# Mutations in a minibinder against a PIN family toxin

A tryptophan on a target helix, flanked by basic residues, was the most distinctive feature of the binding site. The target was a putative PIN family toxin component of a toxin-antitoxin system, and the binder was a 68-residue design with three helices and a long loop.

Target sequence: MPVVVIDTNLIIAGRWKRDSSSNRIIDRVIEGKLKAVYTTETKNENLYILEKVKAPKDYIDKILRFYRVSKKVYSKRKITACPDKADNRFLEVAVAGKADYIITSDRDLLDMREFEGVKILKPGAFERLYNIHFGR

Starting binder: GLTKLELFKMILGKFRYAFKKYGSPKKAFEELEKFVRSLGYTFEELNFDDFPDDDEDWSEYEEYFRRQ

A model of the two together, with the target as the first chain:
């Protein structure tokens, strides 16, 4: 079962676009068909932003379920591979959680293609890969 | 005027830019709220389900705001 890190911005975007690759990936995590890893810091940031953008209760409940089934990890390593600290945080989560993939729309991360065996993909690319192996 | 897809990408690009700039979700939200209101919207009225999936790439608009 693949282990993924999902970019914070994709979780926020799902507040306004429910029919998206990202939301379907989140559904697969809730269903137990994918495993996601996170830190308390990224979870708290997402929930804070979702409250501030007045996300509907059903979406907030969905994201709470996503975190309930996901694995909390603690980053022990400082990574400086990207110029942006926010991007390096996702690398740190992925290494700490032994993730197979980082799912993101960030060009700085995508341009790396891979970091220490962790593959970096757009949501649509991951969904197409997953559907070939798991969801036909 | 902006298409709904362009508006969606601008909002997410602005948020990504602000979050990277400040490193603070509170400050990023404040800048995002100001931007959305300047376009004449509230967060509650926005809905973007009625346009095709575009692989969720808004990096073009993040770069636009970085160059402002």
């Amino acid at each position: 079962m693949p282990v993924v890190v999902i970019d914070t911005n994709l979780i926020i975007a799902g507040r306004w676009k429910r029919d998206s690759s990202s939301n379907r990936i989140i559904d697969r995590v809730i269903e137990g068909k994918l495993k996601a890893v996170y830190t308390t810091e990224t979870k708290n940031e997402n929930l804070y932003i979702l409250e501030k953008v007045k996300a509907p209760k059903d979406y907030i409940d969905k994201i709470l379920r996503f975190y309930r089934v996901s694995k909390k990890v603690y980053s022990k390593r400082k990574i400086t591979a990207c110029p942006d600290k926010a991007d390096n945080r996702f690398l740190e989560v992925a290494v700490a959680g032994k993730a197979d993939y980082i799912i993101t729309s960030d060009r700085d991360l995508l341009d790396m293609r891979e970091f220490e065996g962790v593959k970096i993909l757009k949501p649509g690319a991951f969904e197409r890969l997953y559907n070939i192996h798991f969801g036909r | 005027g902006l298409t709904k897809l362009e508006l969606f990408k601008m909002i997410l690009g602005k948020f990504r830019y602000a979050f990277k700039k400040y490193g603070s979700p509170k400050k990023a939200f404040e800048e995002l709220e100001k931007f959305v209101r300047s376009l004449g919207y509230t967060f509650e009225e926005l809905n973007f389900d009625d346009f095709p999936d575009d692989d969720e790439d808004w990096s073009e608009y993040e770069e636009y705001f970085r160059r402002q």

All structures and mutational effects were computed, not measured in experiments. Each mutant was compared with the parent, meaning the best design up to that point.

## F43K

F43K, in the binder's loop, greatly decreased predicted affinity. Phe43 had rested against target Trp16 and Val53, with its backbone hydrogen-bonded to target Arg15 and Trp16. The mutant could not be placed reliably, but a lysine plausibly suited this hydrophobic patch and its basic surroundings poorly.

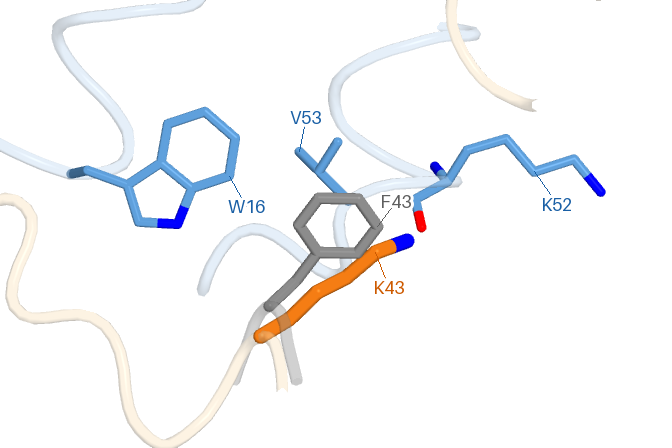
F43K overlaid on the parent's pose, with the old side chain gray, the new one orange, and target Trp16, Lys52 and Val53 blue. Dashes in these pictures mark polar contacts in a single prediction; the discussion ignores those that don't recur across predictions.

## R16A

With R16A in the first helix, the modelled interface improved greatly, and this mutant became the parent. Binder Arg16 had formed salt bridges with target Asp7, Asp87 and Asp106, whereas alanine only grazed target Asn9. The cost of fitting and desolvating a long side chain may have outweighed those ion pairs.

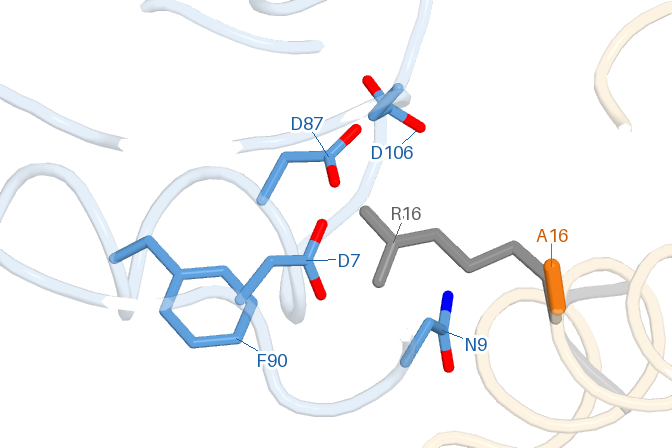
R16A beside target Asp7, Asn9, Asp87, Phe90 and Asp106.

## A16M

A16M was far inferior by the score, so alanine stayed. Methionine reached target Asn9 and Asp106, but binder Phe15 and Trp58 lost their respective contacts with target Asn9 and Leu10. Since charged and neutral long residues both trailed alanine, size was the likely constraint.

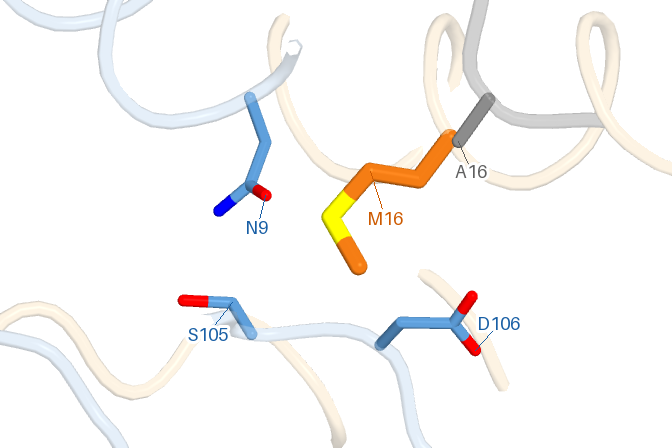
A16M with target Asn9, Ser105 and Asp106.

## L12M/F19R

Predicted affinity increased with L12M/F19R, and both first-helix mutations were carried forward. Binder Leu12 had touched target Ala13 and Trp16, while Met12 touched Asn9 and Ala13. At position 19, phenylalanine's contact with target Ala86 gave way to an arginine salt bridge with target Glu45 and hydrogen bonds to Thr8, Asn9 and Asn46. Either the flexible methionine or the new polar network could have supplied the gain.

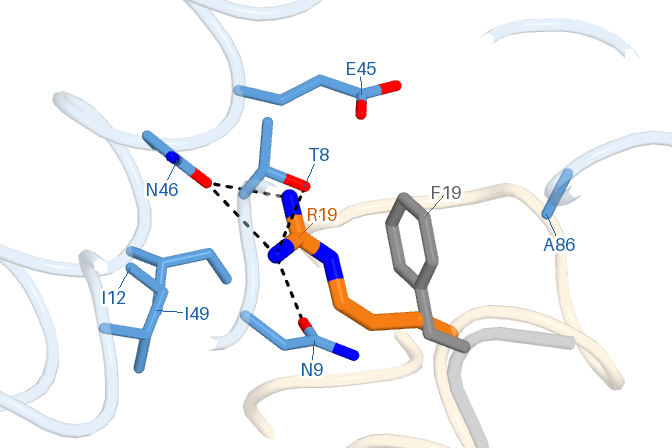
F19R among target Thr8, Asn9, Glu45, Asn46 and Ala86.

## E56H

The loop mutation E56H was expected to reduce affinity and was not kept. Binder Glu56 had hydrogen-bonded to the backbone of target Ser21 and Ser22 and to the Ser22 side chain. Histidine lost these bonds, lying against target Leu10 and Lys17 with a backbone bond to Ser105. The two serines begin a target helix, where free backbone amides probably favored a carboxylate.

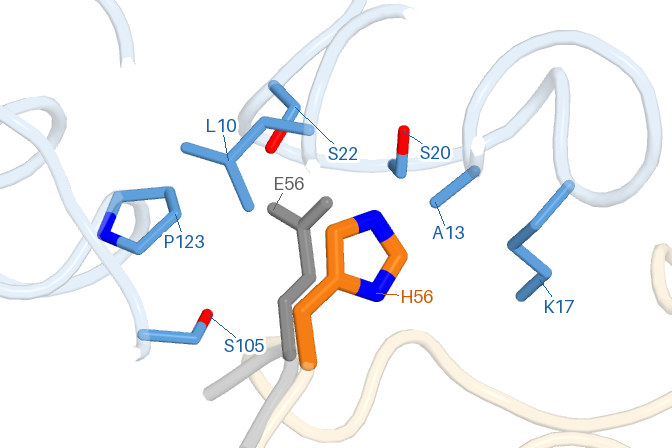
E56H with target Leu10, Lys17, Ser22 and Ser105.

## E62Q

E62Q, in the third helix, left predicted affinity essentially unchanged, and the parent stood. Binder Glu62 had sat near the like charge of target Asp106, which glutamine only brushed. Any repulsion between the acids appeared to cost little.

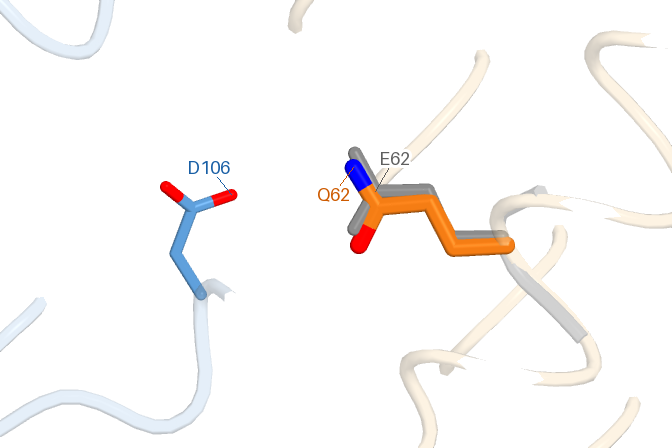
E62Q near target Asp106.

## P25Y/S59W

The modelled interface deteriorated sharply with P25Y/S59W. In the second helix, Pro25 had nestled against target Glu45, Tyr48 and Ile49; tyrosine exchanged the Tyr48 contact for one with Thr8. Binder Trp59 leaned on target Arg107, which serine had scarcely reached. Binder Phe15 also lost target Ile49, and binder Arg19 its hydrogen bond to Thr8. Added bulk may have disturbed the first helix, though neither mutation was tested alone.

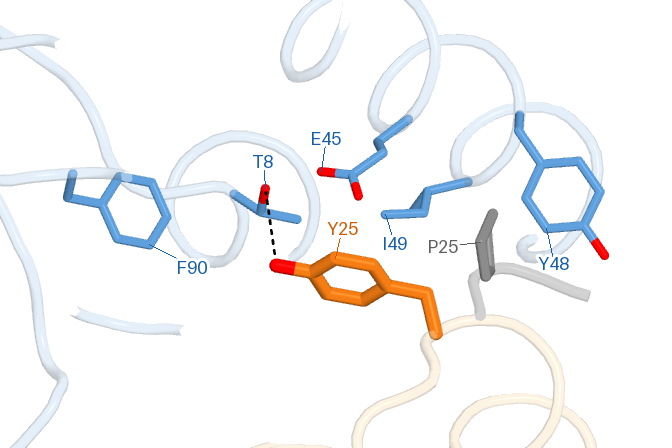
P25Y with target Thr8, Glu45, Tyr48 and Ile49.

## D53E

D53E was comparable to the parent by the score and was not adopted. This loop residue traded contact with target Lys17 for a salt bridge to target Arg24, while approaching the like charge of Glu127. These effects may have offset one another.

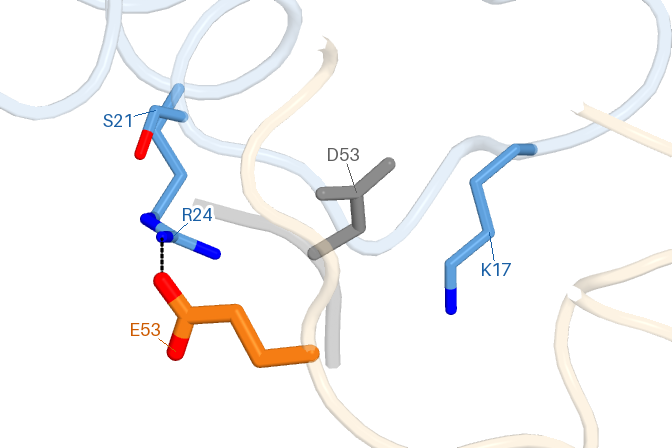
D53E with target Lys17, Ser21 and Arg24.

## F29T

F29T, in the second helix, gave higher predicted affinity and became the parent. Phenylalanine had lain against target Lys52 and Val53, whereas threonine met Ile49 and Lys52. Elsewhere, binder Asp55 gained a salt bridge to target Lys122, and binder Arg19 switched from hydrogen bonding to packing at target Thr8. The smaller residue possibly let the binder settle more comfortably.

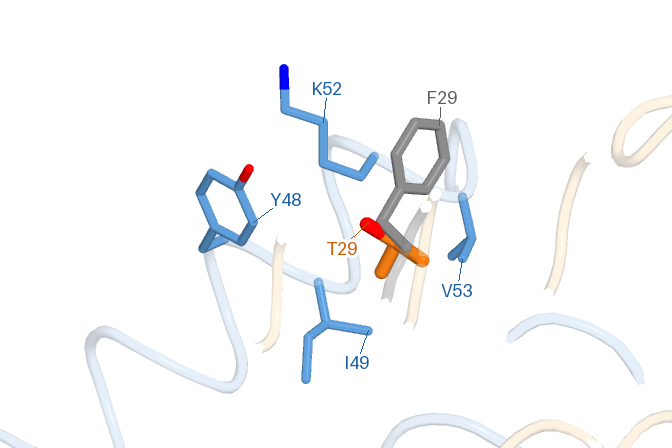
F29T facing target Tyr48, Ile49, Lys52 and Val53.

## K26R/D49I

K26R/D49I made no appreciable difference to predicted affinity and was set aside. Binder Arg26 kept lysine's contact with target Tyr48. Binder Asp49 had touched target Lys17 and Arg18 and bonded to the Arg18 backbone, while isoleucine merely skimmed target Trp16. Backbone bonds from binder Phe43 and Phe48 to that tryptophan disappeared, perhaps compensated by new packing against it from binder Phe8 and Ile11.

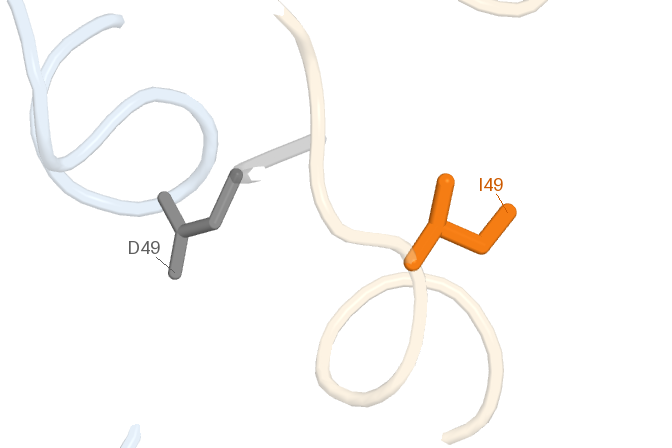
D49I with the parent overlaid on the mutant's pose and no target residue near enough to draw.

## F43P

Predicted affinity was lower for F43P. Proline retained the contact with target Val53 and a backbone bond to target Trp16, but lost the bond to Arg15 and phenylalanine's packing against the tryptophan. A new contact between binder Leu32 and target Trp16 apparently did not make up for the aromatic ring.

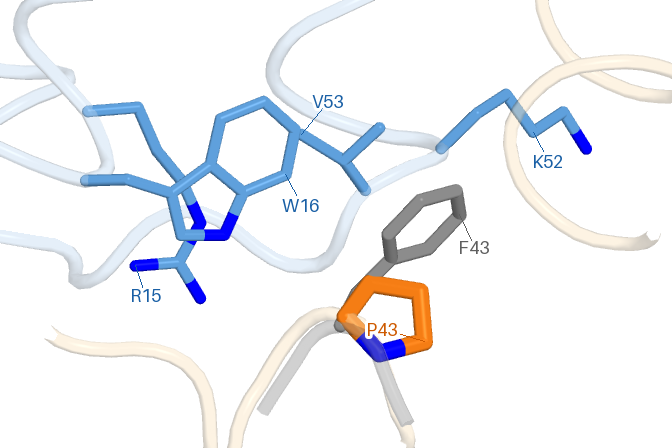
F43P beside target Arg15, Trp16, Lys52 and Val53.

## R19M/D49S

R19M/D49S was level with the parent by the score and did not replace it. Binder Met19 still touched target Ile49 but lacked arginine's bonds to Asn9 and Glu45, as well as its like-charge approach to target Arg89. Binder Ser49 preserved the hydrogen bond to the target Arg18 backbone. Arginine's polar network thus seemed dispensable, at least in this pairing.

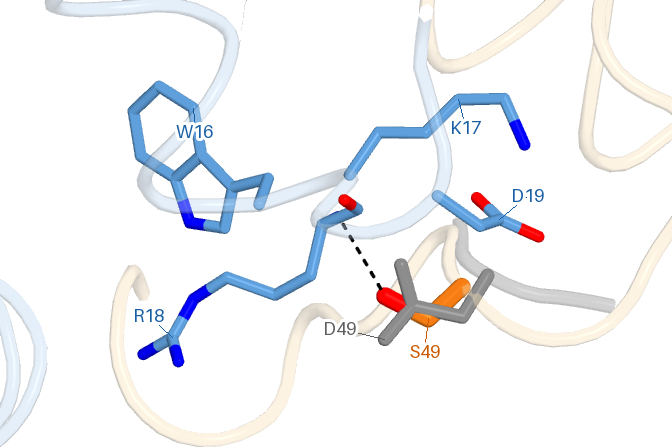
D49S with target Trp16, Lys17, Arg18 and Asp19.

## K20Y

Predicted affinity held steady with K20Y, and the parent was retained. Tyrosine kept this first-helix position in contact with target Asp84 but gave up salt bridges to Asp87, Asp106 and Asp108. As at binder position 16, pairing charges with this acidic cluster appeared to bring little net benefit.

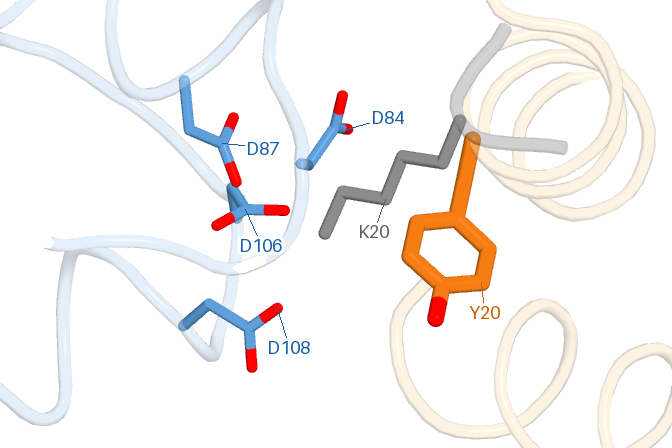
K20Y near target Asp84, Asp87, Asp106 and Asp108.

## E62L

With E62L the modelled interface was neither clearly better nor worse, so glutamate remained. Leucine removed the negative charge near target Asp106 and made no persistent target contact. Together with E62Q, this suggested a tolerant, peripheral position.

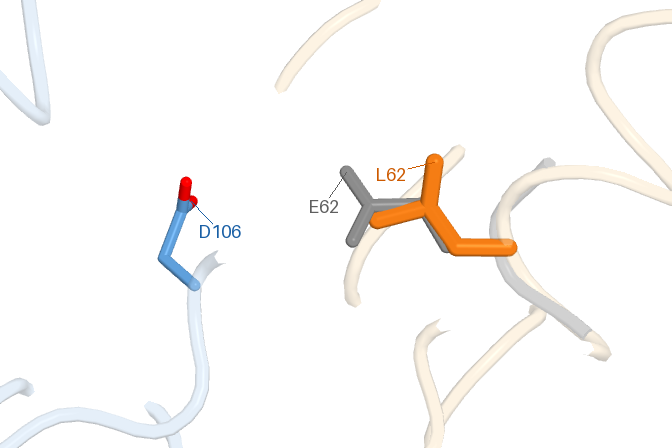
E62L near target Asp106.

## F43D

F43D was inferior by the score. Aspartate formed a salt bridge with target Arg15 but surrendered phenylalanine's backbone bonds and its packing against target Trp16 and Val53. Binder Pro25 also lost contact with target Tyr48 and Ile49. A complementary charge seemed a poor substitute for hydrophobic coverage.

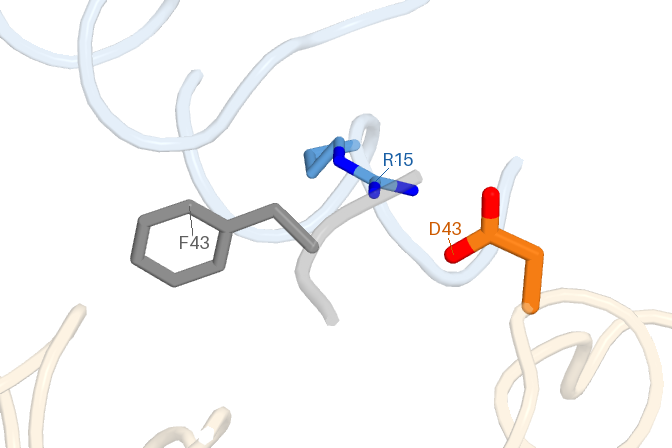
F43D and target Arg15, with the parent overlaid on the mutant's pose.

## T29F/D49S

Predicted affinity decreased with T29F/D49S. Binder Phe29 returned to target Lys52 and Val53, losing threonine's contact with Ile49, while binder Ser49 again kept the bond to the target Arg18 backbone. The reversion was the likelier cause, because F29T alone had helped and D49S had appeared in a neutral mutant.

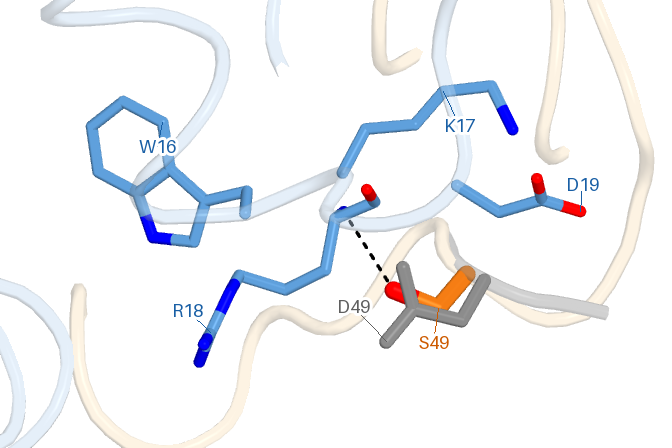
D49S alongside target Trp16, Lys17, Arg18 and Asp19.

## M12H/E56D

M12H/E56D was expected to reduce affinity and was not kept. Binder His12 maintained contact with target Ala13 and Trp16 but lost Asn9. Binder Asp56 still hydrogen-bonded to target Ser22 and Ser105, yet no longer engaged the backbone of Ser21 and Ser22. The shorter acid may have lacked the reach, although the two mutations were not separated.

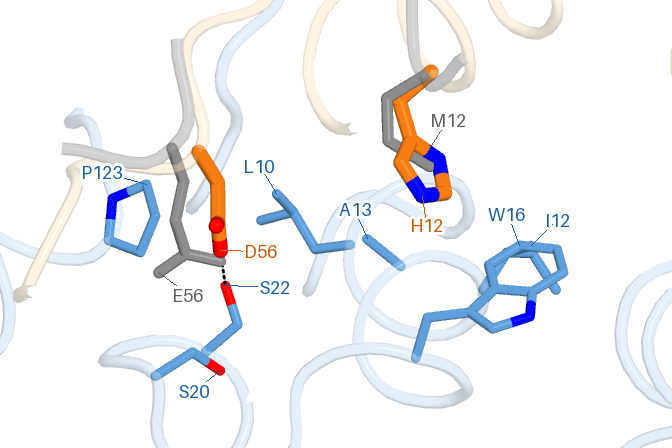
M12H/E56D with target Ala13, Trp16, Ser20, Ser22 and Pro123.

## What the predictions favored

The best design carried L12M/R16A/F19R/F29T. Its interface was modelled with confidence, and its predicted affinity was far higher than that of the starting binder.

Final sequence: GLTKLELFKMIMGKFAYARKKYGSPKKATEELEKFVRSLGYTFEELNFDDFPDDDEDWSEYEEYFRRQ

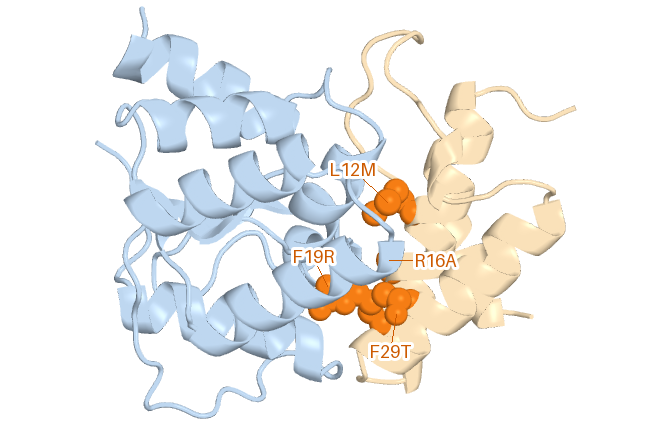
The final complex, with the target pale blue, the binder pale orange, and side chains that differ from the start as orange spheres.

In the binder's loop, the predictions favored an aromatic ring at position 43 to cover target Trp16 and Val53, and glutamate at 56 to reach the backbone of target Ser21 and Ser22. On the binder's helices, they favored small residues: alanine at 16, near target Asn9, and threonine at 29, against target Ile49 and Lys52. Binder Met12 and Arg19 were beneficial as a pair, with their separate contributions unresolved. Binder Phe8, Phe15, Phe48 and Trp58 supplied further packing but were never varied.

Binder positions 20, 53 and 62 tolerated the substitutions tried, as did 19, 26 and 49 within double mutants. The predictions disfavored long side chains at 16, phenylalanine at 29, charge or proline at 43, histidine at 56, and the combinations P25Y/S59W and M12H/E56D. Overall, steric fit and coverage of the target tryptophan appeared to matter more than salt bridges to the target's acidic cluster.